# Substitutions in a nanobody directed at a Bacteroidales HTH domain-containing protein

The starting design is a 117-residue nanobody (VHH) that has no well-defined position on its target in the prediction. The target is a helix-turn-helix (HTH) domain-containing protein from a Bacteroidales bacterium, and the sequence used may be one domain of it.

Target sequence: MPGLKYINRLSQLDRLIKFQCTGTSKDLASKLGISERQLFYYLSDLRELGADIRFNLFKKTYEYVKDYELHFF

Starting nanobody: QVQLVESGGGLVQAGDSLRLSCAASGRTSGLDAMGWFRQAPGKERERVASIDLGGGSTDYADSVKGRFTISRDNAKRTLYLQMNTLKPEDTAVYYCAAASLNYGIYWGQGTQVTVSS

Structure prediction before any mutation:
């Protein structure tokens, strides 16, 4: 199911951001098994869903600026 | 498939130390990260500390850096949070959490930490 694969990837991204265990964009793309270009589309989609995401240069991780709960239904 | 049980919370005074424990059971071999989160009354839940189970690197919220230490035992079934120099603003319910990239996030029921002046 094409929608299920997308939902799973978005959920995996959410989990790593929530724990601040992503690494750089290259690290995160590798962990998810996708390209950096695909990763940036997923990050953009999370932002459109209301997430406030920044990259923390000192910690070398993406993080939610404030608590965020991903919901699909 | 993964159960997390916190212990070690309680009422302490400012400046005291407290050690939280989280016993993990079930299929723990597939976990990618573990961490501690907290939620004070009327506030959003926030990450306190986390450990990347792949590389072992740790990270801390700025508000606890230098005071709190996350660690695991050699069996890697117990997660700890050593909390030193506690402040009233550390008062919260503390949750152990574990993430599996493929299966989701597992949450404990929480343990109350109350720090009085």
């Amino acid at each position: 199911m094409p929608g299920l694969k997308y939902i799973n990837r978005l959920s995996q991204l959410d989990r790593l951001i929530k724990f601040q265990c992503t690494g750089t964009s290259k690290d995160l793309a590798s962990k998810l098994g996708i390209s950096e270009r695909q990763l940036f589309y997923y990050l953009s989609d999370l932002r459109e869903l209301g997430a406030d995401i920044r990259f923390n240069l000192f910690k070398k991780t993406y993080e939610y600026v404030k608590d965020y709960e991903l919901h699909f239904f | 498939q993964v159960q997390l049980v916190e212990s070690g919370g309680g009422l302490v005074q400012a400046g005291d130390s407290l050690r939280l424990s989280c016993a993990a059971s079930g299929r723990t071999s597939g976990l990618d990260a573990m961490g501690w989160f907290r939620q004070a009354p009327g506030k959003e839940r926030e990450r306190v500390a986390s450990i990347d189970l792949g590389g072992g690197s740790t990270d801390y919220a700025d508000s606890v850096k230098g005071r709190f230490t996350i660690s695991r035992d050699n069996a890697k079934r117990t997660l700890y949070l050593q909390m030193n120099t506690l402040k009233p603003e550390d008062t919260a319910v503390y949750y152990c959490a574990a993430a599996s990239l493929n299966y989701g996030i597992y949450w404990g029921q929480g343990t109350q930490v109350t720090v009085s002046s």

All structures and outcomes described here are computed, and none rests on a binding measurement. Residues are numbered sequentially along each chain, not by an antibody scheme. Each mutant is made from, and compared with, the parent sequence, meaning the best design up to that point.

## Gly35Tyr + Leu101Thr

This mutant places a large aromatic residue in the nanobody's CDR1 and a small polar one in CDR3. Neither original residue has assignable contacts, because the starting pose is uncertain. The pair comes out behind in the prediction and is dropped. The mutant's placement is also unreliable, so contacts cannot explain the result.

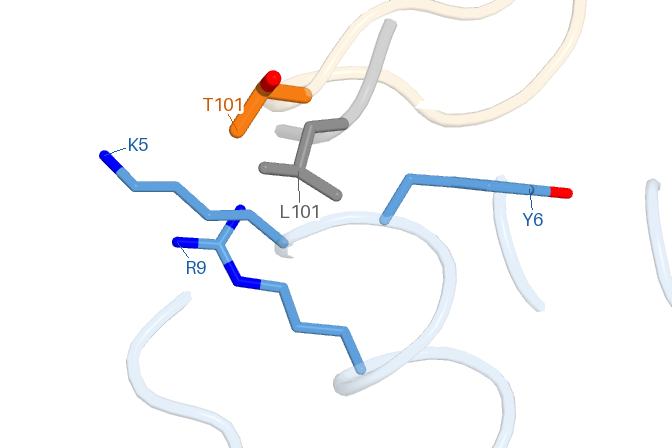
Leu101Thr, with the old binder laid onto the new pose, showing the old side chain in gray, the new one in orange and target Lys5, Tyr6 and Arg9 in blue. Dashes in these pictures mark polar contacts in a single prediction; some don't hold up in repeat predictions, and the text doesn't count them.

## Tyr103Glu

An acidic side chain replaces Tyr103 of CDR3, whose partners on the target are likewise undefined. Predicted binding is essentially unchanged, and no clear pose emerges. The starting design remains the parent sequence.

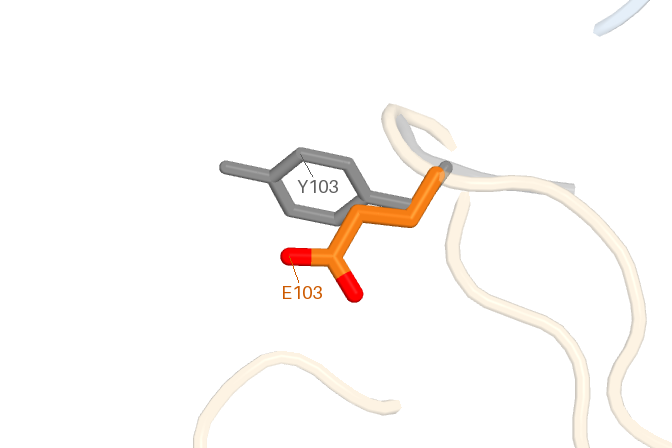
Tyr103Glu, with no target residue near enough to be drawn.

## Ala99Met

Ala99 in CDR3, also without assignable contacts, becomes a longer, flexible methionine. The substitution is predicted to improve binding and is carried forward. The nanobody now takes up a defined pose, with Met99 lying against target Arg15, Leu16 and Phe19. These helical residues offer a largely nonpolar surface, counting the aliphatic stem of the arginine, and methionine probably reaches it where a methyl group cannot.

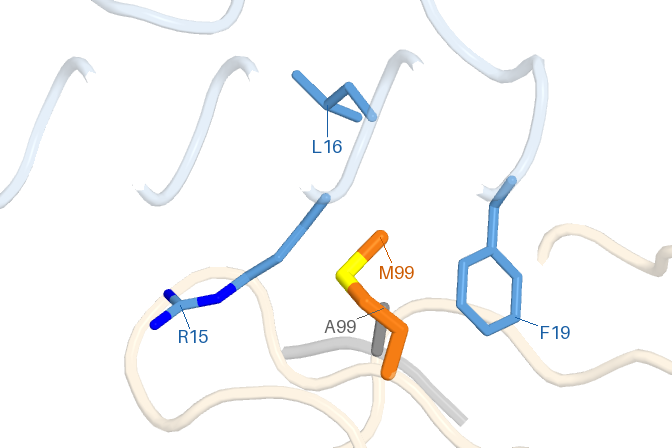
Ala99Met with target Arg15, Leu16 and Phe19.

## Gly35Asn

Nanobody Gly35, which only grazes target Phe19 in the parent sequence, is changed to asparagine. By the model, this mutant is less likely to bind, and glycine stays. The defined pose is lost. There may be little room for a side chain here, and a polar amide would be a poor partner for the phenyl ring.

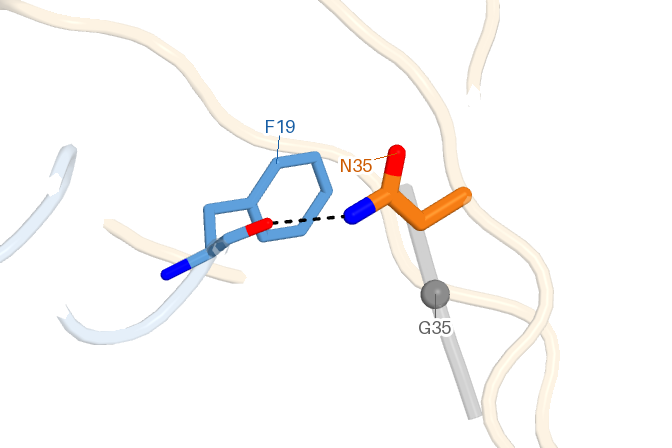
Gly35Asn with target Phe19.

## Met99Arg

Arginine replaces nanobody Met99, which rests on target Arg15, Leu16 and Phe19. The change is computed to be strongly unfavorable and is not kept. The nanobody can no longer be placed reliably. Although arginine is also long and flexible, it would bring a positive charge onto a nonpolar patch beside target Arg15, a likely source of the penalty.

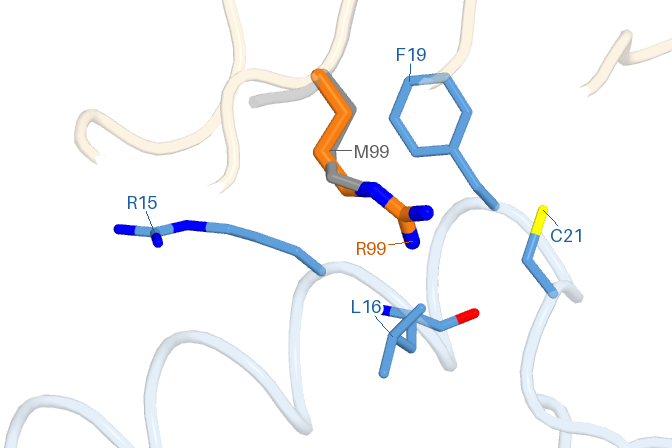
Met99Arg laid onto the parent's pose, with target Arg15, Leu16, Phe19 and Cys21.

## Asp32Tyr

Asp32 in CDR1 makes no consistent contact with the target and is replaced by tyrosine. The mutant is predicted to bind more tightly and becomes the parent sequence, now carrying Tyr32 and Met99. The tyrosine packs against target Leu16 and Cys21 and forms a hydrogen bond to target Lys31. Its ring appears to extend the nonpolar contact begun by the methionine, while its hydroxyl suits the polar edge of the patch.

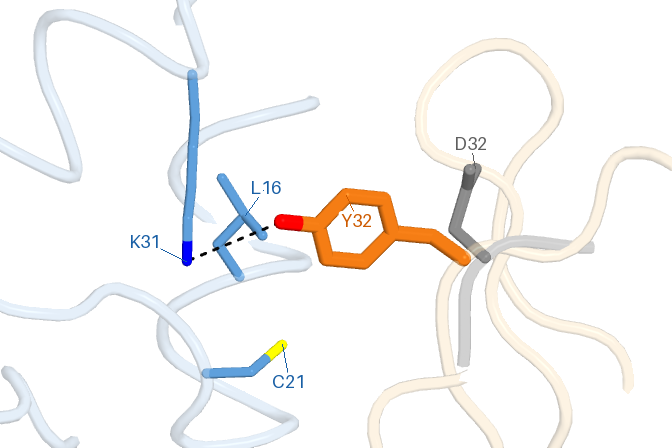
Asp32Tyr with target Leu16, Cys21 and Lys31.

## Ala33Tyr + Leu101Val

Nanobody Ala33, in marginal contact with target Phe19 and Cys21, is enlarged to tyrosine. Nanobody Leu101, which lies on target Gln12 and Leu16 and hydrogen-bonds through its backbone to target Arg15, is shortened to valine. The pair comes out far behind in the prediction and is discarded.

The new tyrosine does pack against target Phe19 and Cys21, and the valine keeps the Gln12 and Arg15 contacts but loses Leu16. Nanobody Tyr32 also loses its packing on target Leu16 and Cys21, nanobody Ser50 loses a hydrogen bond to the target's Phe19 backbone, and the negative charges of nanobody Glu44 and target Asp67 come close. The added ring may displace Tyr32 while the shorter valine uncovers Leu16, but the two effects cannot be separated.

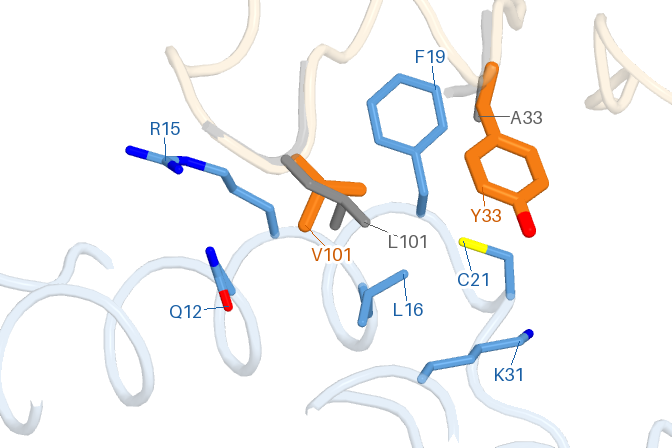
Ala33Tyr + Leu101Val with target Gln12, Arg15, Leu16, Phe19, Cys21 and Lys31.

## Asn102Asp + Gly104Arg

Two charges enter CDR3, where Asn102 hydrogen-bonds to target Gln12 and Gly104 brushes target Arg15. The mutant is much less likely to bind, by the model, and neither substitution is retained. No dependable pose remains. The new arginine could crowd or repel target Arg15, and aspartate lacks the amide's hydrogen-bond donor, so either change could be responsible.

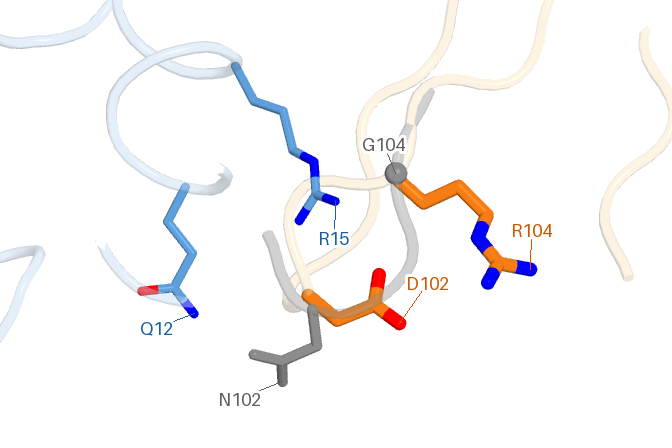
Asn102Asp + Gly104Arg laid onto the parent's pose, with target Gln12 and Arg15.

## Tyr32Val

Valine replaces nanobody Tyr32, which covers target Leu16 and Cys21 and hydrogen-bonds to target Lys31. Binding is predicted to be far weaker, so tyrosine stays. Val32 has no persistent target contact. Nanobody Glu44 also loses its hydrogen bond to the backbone of target Asp67 and sits near that residue's negative charge. Hydrophobicity alone seems insufficient at position 32, since valine has neither the reach nor the hydroxyl of tyrosine.

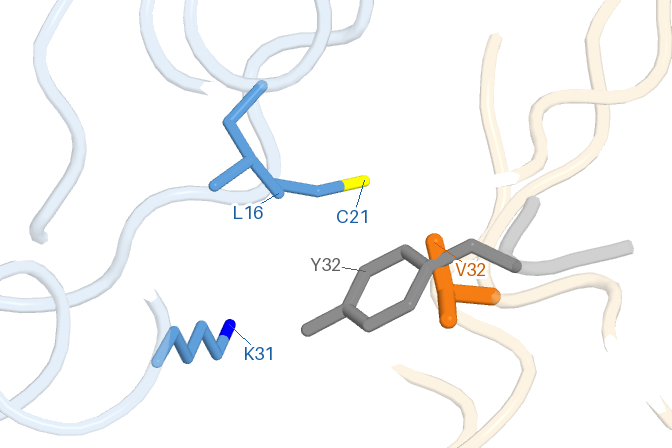
Tyr32Val with target Leu16, Cys21 and Lys31.

## Gly35Thr + Tyr103Arg

Threonine replaces nanobody Gly35, which lightly touches target Phe19, and arginine replaces nanobody Tyr103, which lightly touches target Arg15. Together they are predicted to impair binding severely, and the parent sequence stands. The pose becomes undefined. Crowding at position 35 would agree with the earlier tyrosine and asparagine mutants, although a positive charge near target Arg15 may also contribute.

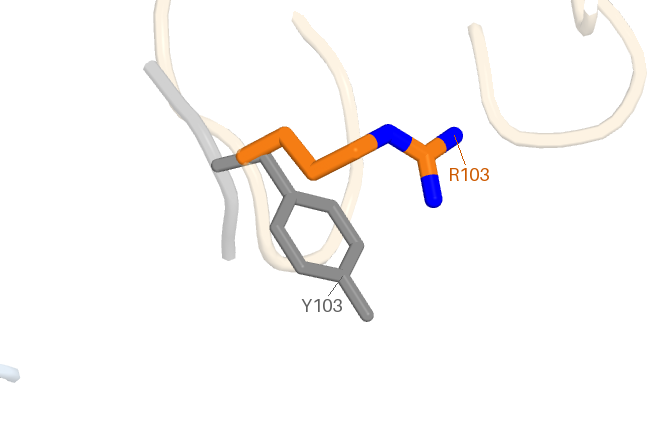
Tyr103Arg laid onto the parent's pose, with no target residue close enough to be drawn.

## Met34Val + Gly56Asp

Met34 in CDR1, which has only a glancing contact with target Phe19, becomes valine. Gly56 in CDR2, with no stable target contact, becomes aspartate. The combination is computed to be favorable, and both substitutions join the parent sequence.

Val34 remains marginal to target Phe19, and Asp56 finds no steady partner. Nearby, nanobody Ala33 now packs against Phe19, while nanobody Ser50 gives up its hydrogen bond to that residue's backbone. The benefit may be indirect, perhaps a small adjustment of CDR1, but this mutant alone cannot assign it to either substitution.

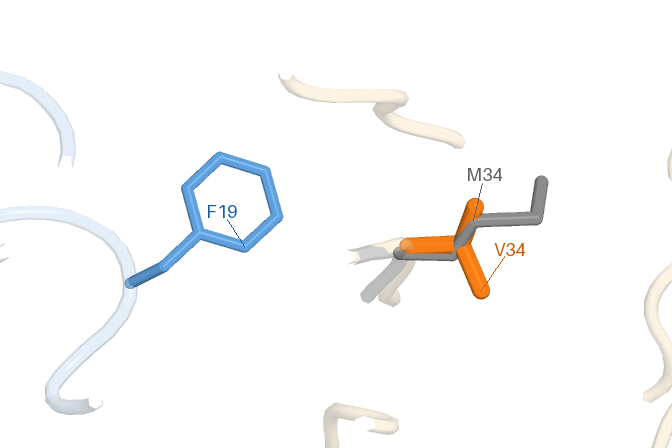
Met34Val with target Phe19.

## Val34Met + Ser100Asp

Nanobody Val34, at the fringe of target Phe19, returns to methionine, and nanobody Ser100, at the fringe of target Arg15, becomes aspartate. This mutant is predicted to bind more weakly and is set aside. Both new residues make the same faint contacts as the old ones, which leaves the decline without an evident structural cause.

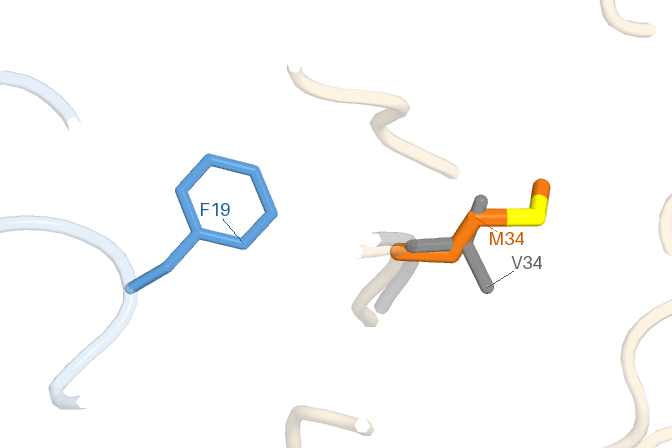
Val34Met with target Phe19.

## Ser100Asp

Here nanobody Ser100, which skims target Arg15, is changed to aspartate on its own. The mutant comes out about level with the parent sequence in the prediction, and serine is kept. Asp100 stays peripheral and forms no salt bridge with the arginine. Nanobody Asn102 gains a backbone hydrogen bond to target Arg15, while nanobody Tyr32 loses its bond to target Lys31, changes that may offset each other.

This neutral result points to Val34Met as the likely liability in the preceding pair, and so suggests that valine at position 34 is useful.

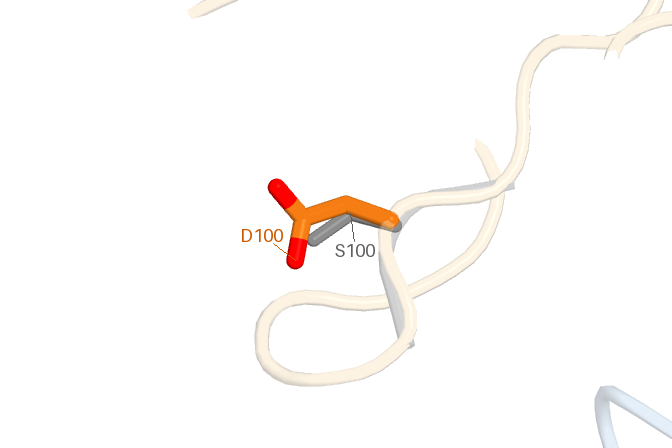
Ser100Asp, with no target residue within drawing distance.

## Met99Phe

Nanobody Met99, seated on target Arg15, Leu16 and Phe19, is exchanged for phenylalanine. The model makes this mutant far less likely to bind, and methionine is retained. No clear binding orientation survives. Because both residues are nonpolar, shape is the probable cause: a rigid, flat ring may not fit where a slender chain can bend.

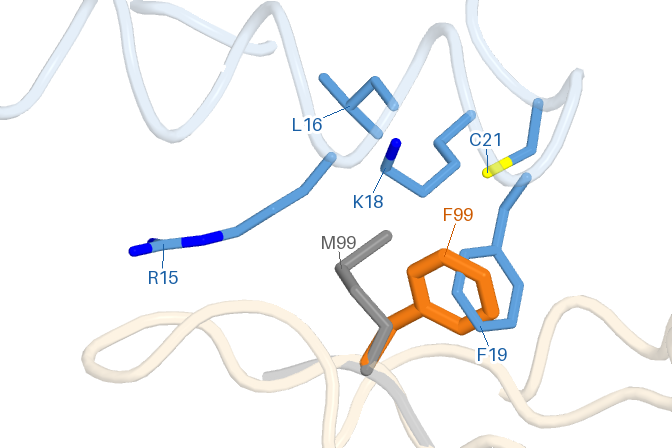
Met99Phe laid onto the parent's pose, with target Arg15, Leu16, Lys18, Phe19 and Cys21.

## Tyr32Glu + Ala33Ser

In CDR1, glutamate replaces Tyr32, the partner of target Leu16, Cys21 and Lys31, and serine replaces Ala33, which sits against target Phe19. The pair is computed to be highly unfavorable and is not carried forward.

Ser33 preserves the contact with target Phe19, but Glu32 makes no lasting contact, even with the oppositely charged target Lys31. The losses spread: nanobody Phe37 no longer packs against target Lys18, nanobody Met99 leaves target Leu16, and the salt bridge from nanobody Asp59 to target Lys59 breaks. Removal of the tyrosine is the likelier cause, given Tyr32Val, though a contribution from serine is not excluded.

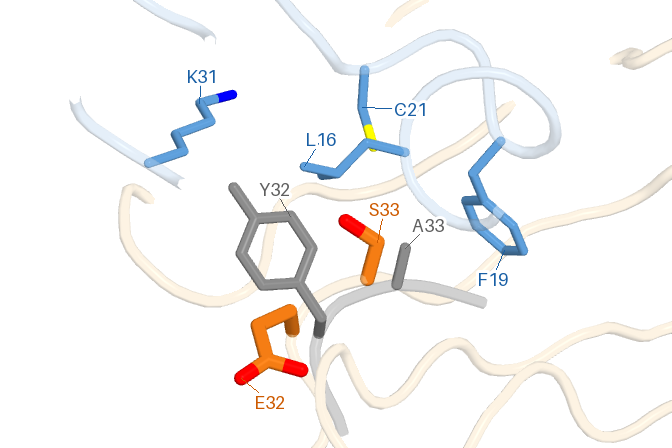
Tyr32Glu + Ala33Ser with target Leu16, Phe19, Cys21 and Lys31.

## Gly55Asp

Aspartate is introduced at Gly55 of CDR2, which has no regular contact with the target. The substitution is predicted to impair binding greatly, and glycine stays. The pose becomes uncertain, and direct contacts do not explain why. Glycine permits backbone angles that are costly for other residues, so the loop may depend on it for its shape.

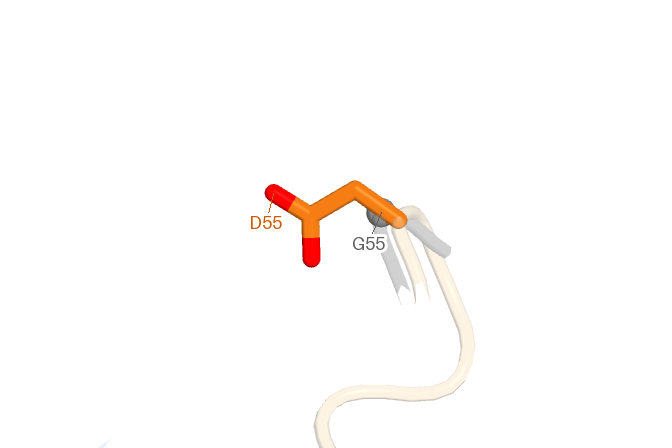
Gly55Asp laid onto the parent's pose, with no target residue near enough to appear.

## Met99Ala

Nanobody Met99, in contact with target Arg15, Leu16 and Phe19, reverts to the original alanine. The mutant falls far behind in the prediction and is rejected. Like the starting design, it lacks a settled pose. The other retained substitutions apparently cannot hold the nanobody in place without the methionine.

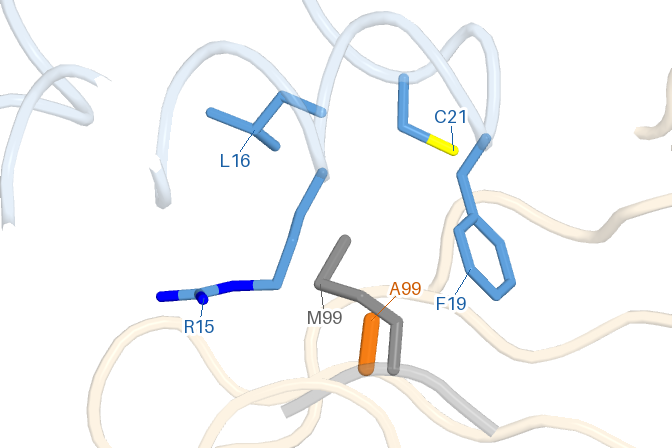
Met99Ala with target Arg15, Leu16, Phe19 and Cys21.

## The final design: Asp32Tyr + Met34Val + Gly56Asp + Ala99Met

The best design overall carries these four substitutions. By the model it is far more likely to bind than the starting nanobody, although confidence in its interface is only moderate.

Final nanobody: QVQLVESGGGLVQAGDSLRLSCAASGRTSGLYAVGWFRQAPGKERERVASIDLGGDSTDYADSVKGRFTISRDNAKRTLYLQMNTLKPEDTAVYYCAAMSLNYGIYWGQGTQVTVSS

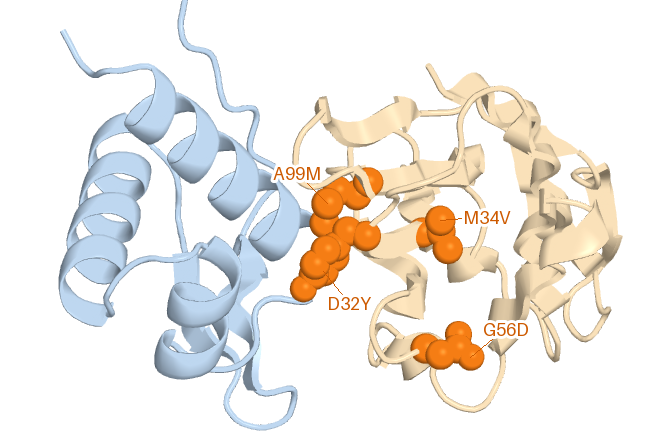
The whole final complex, with the target in pale blue, the nanobody in pale orange and the side chains that differ from the start as orange spheres.

## What the predictions favor against this target

The predictions favor a binder that covers the target patch formed by Arg15, Leu16, Phe19 and Cys21 with well-fitted nonpolar side chains. Nanobody position 99 appears to need a long, flexible, uncharged residue, with methionine preferred over alanine, arginine and phenylalanine. At position 32, tyrosine supplies both aromatic packing and a hydrogen bond to target Lys31, and it is preferred over aspartate and valine. Nanobody Ala33, Leu101 and Ile105 complete the packing, and Asn102 hydrogen-bonds to target Gln12, although none of these is tested alone. Nanobody Val34 seems to help indirectly, while the contribution of Asp56 is unresolved.

The modelled interface also extends across the framework and the end of CDR2. Nanobody Phe37 lies against target Lys18 and Phe19, nanobody Arg47 against target Phe19 and Gln20, and nanobody Glu44 against target Lys66 and Asp67. Salt bridges join nanobody Arg45 to target Asp67 and Glu69, and nanobody Asp59 and Asp62 to target Lys59. The charge match is imperfect, since target Lys18 and Lys59 also have positively charged nanobody residues nearby.

The predictions argue against replacing nanobody Gly35 or Gly55, despite their minimal contact with the target, and against giving up Tyr32 or Met99. On the weaker evidence of paired substitutions, they also discourage adding arginine at position 103 or 104, near target Arg15, and combining a bulky residue at position 33 with a shorter one at 101.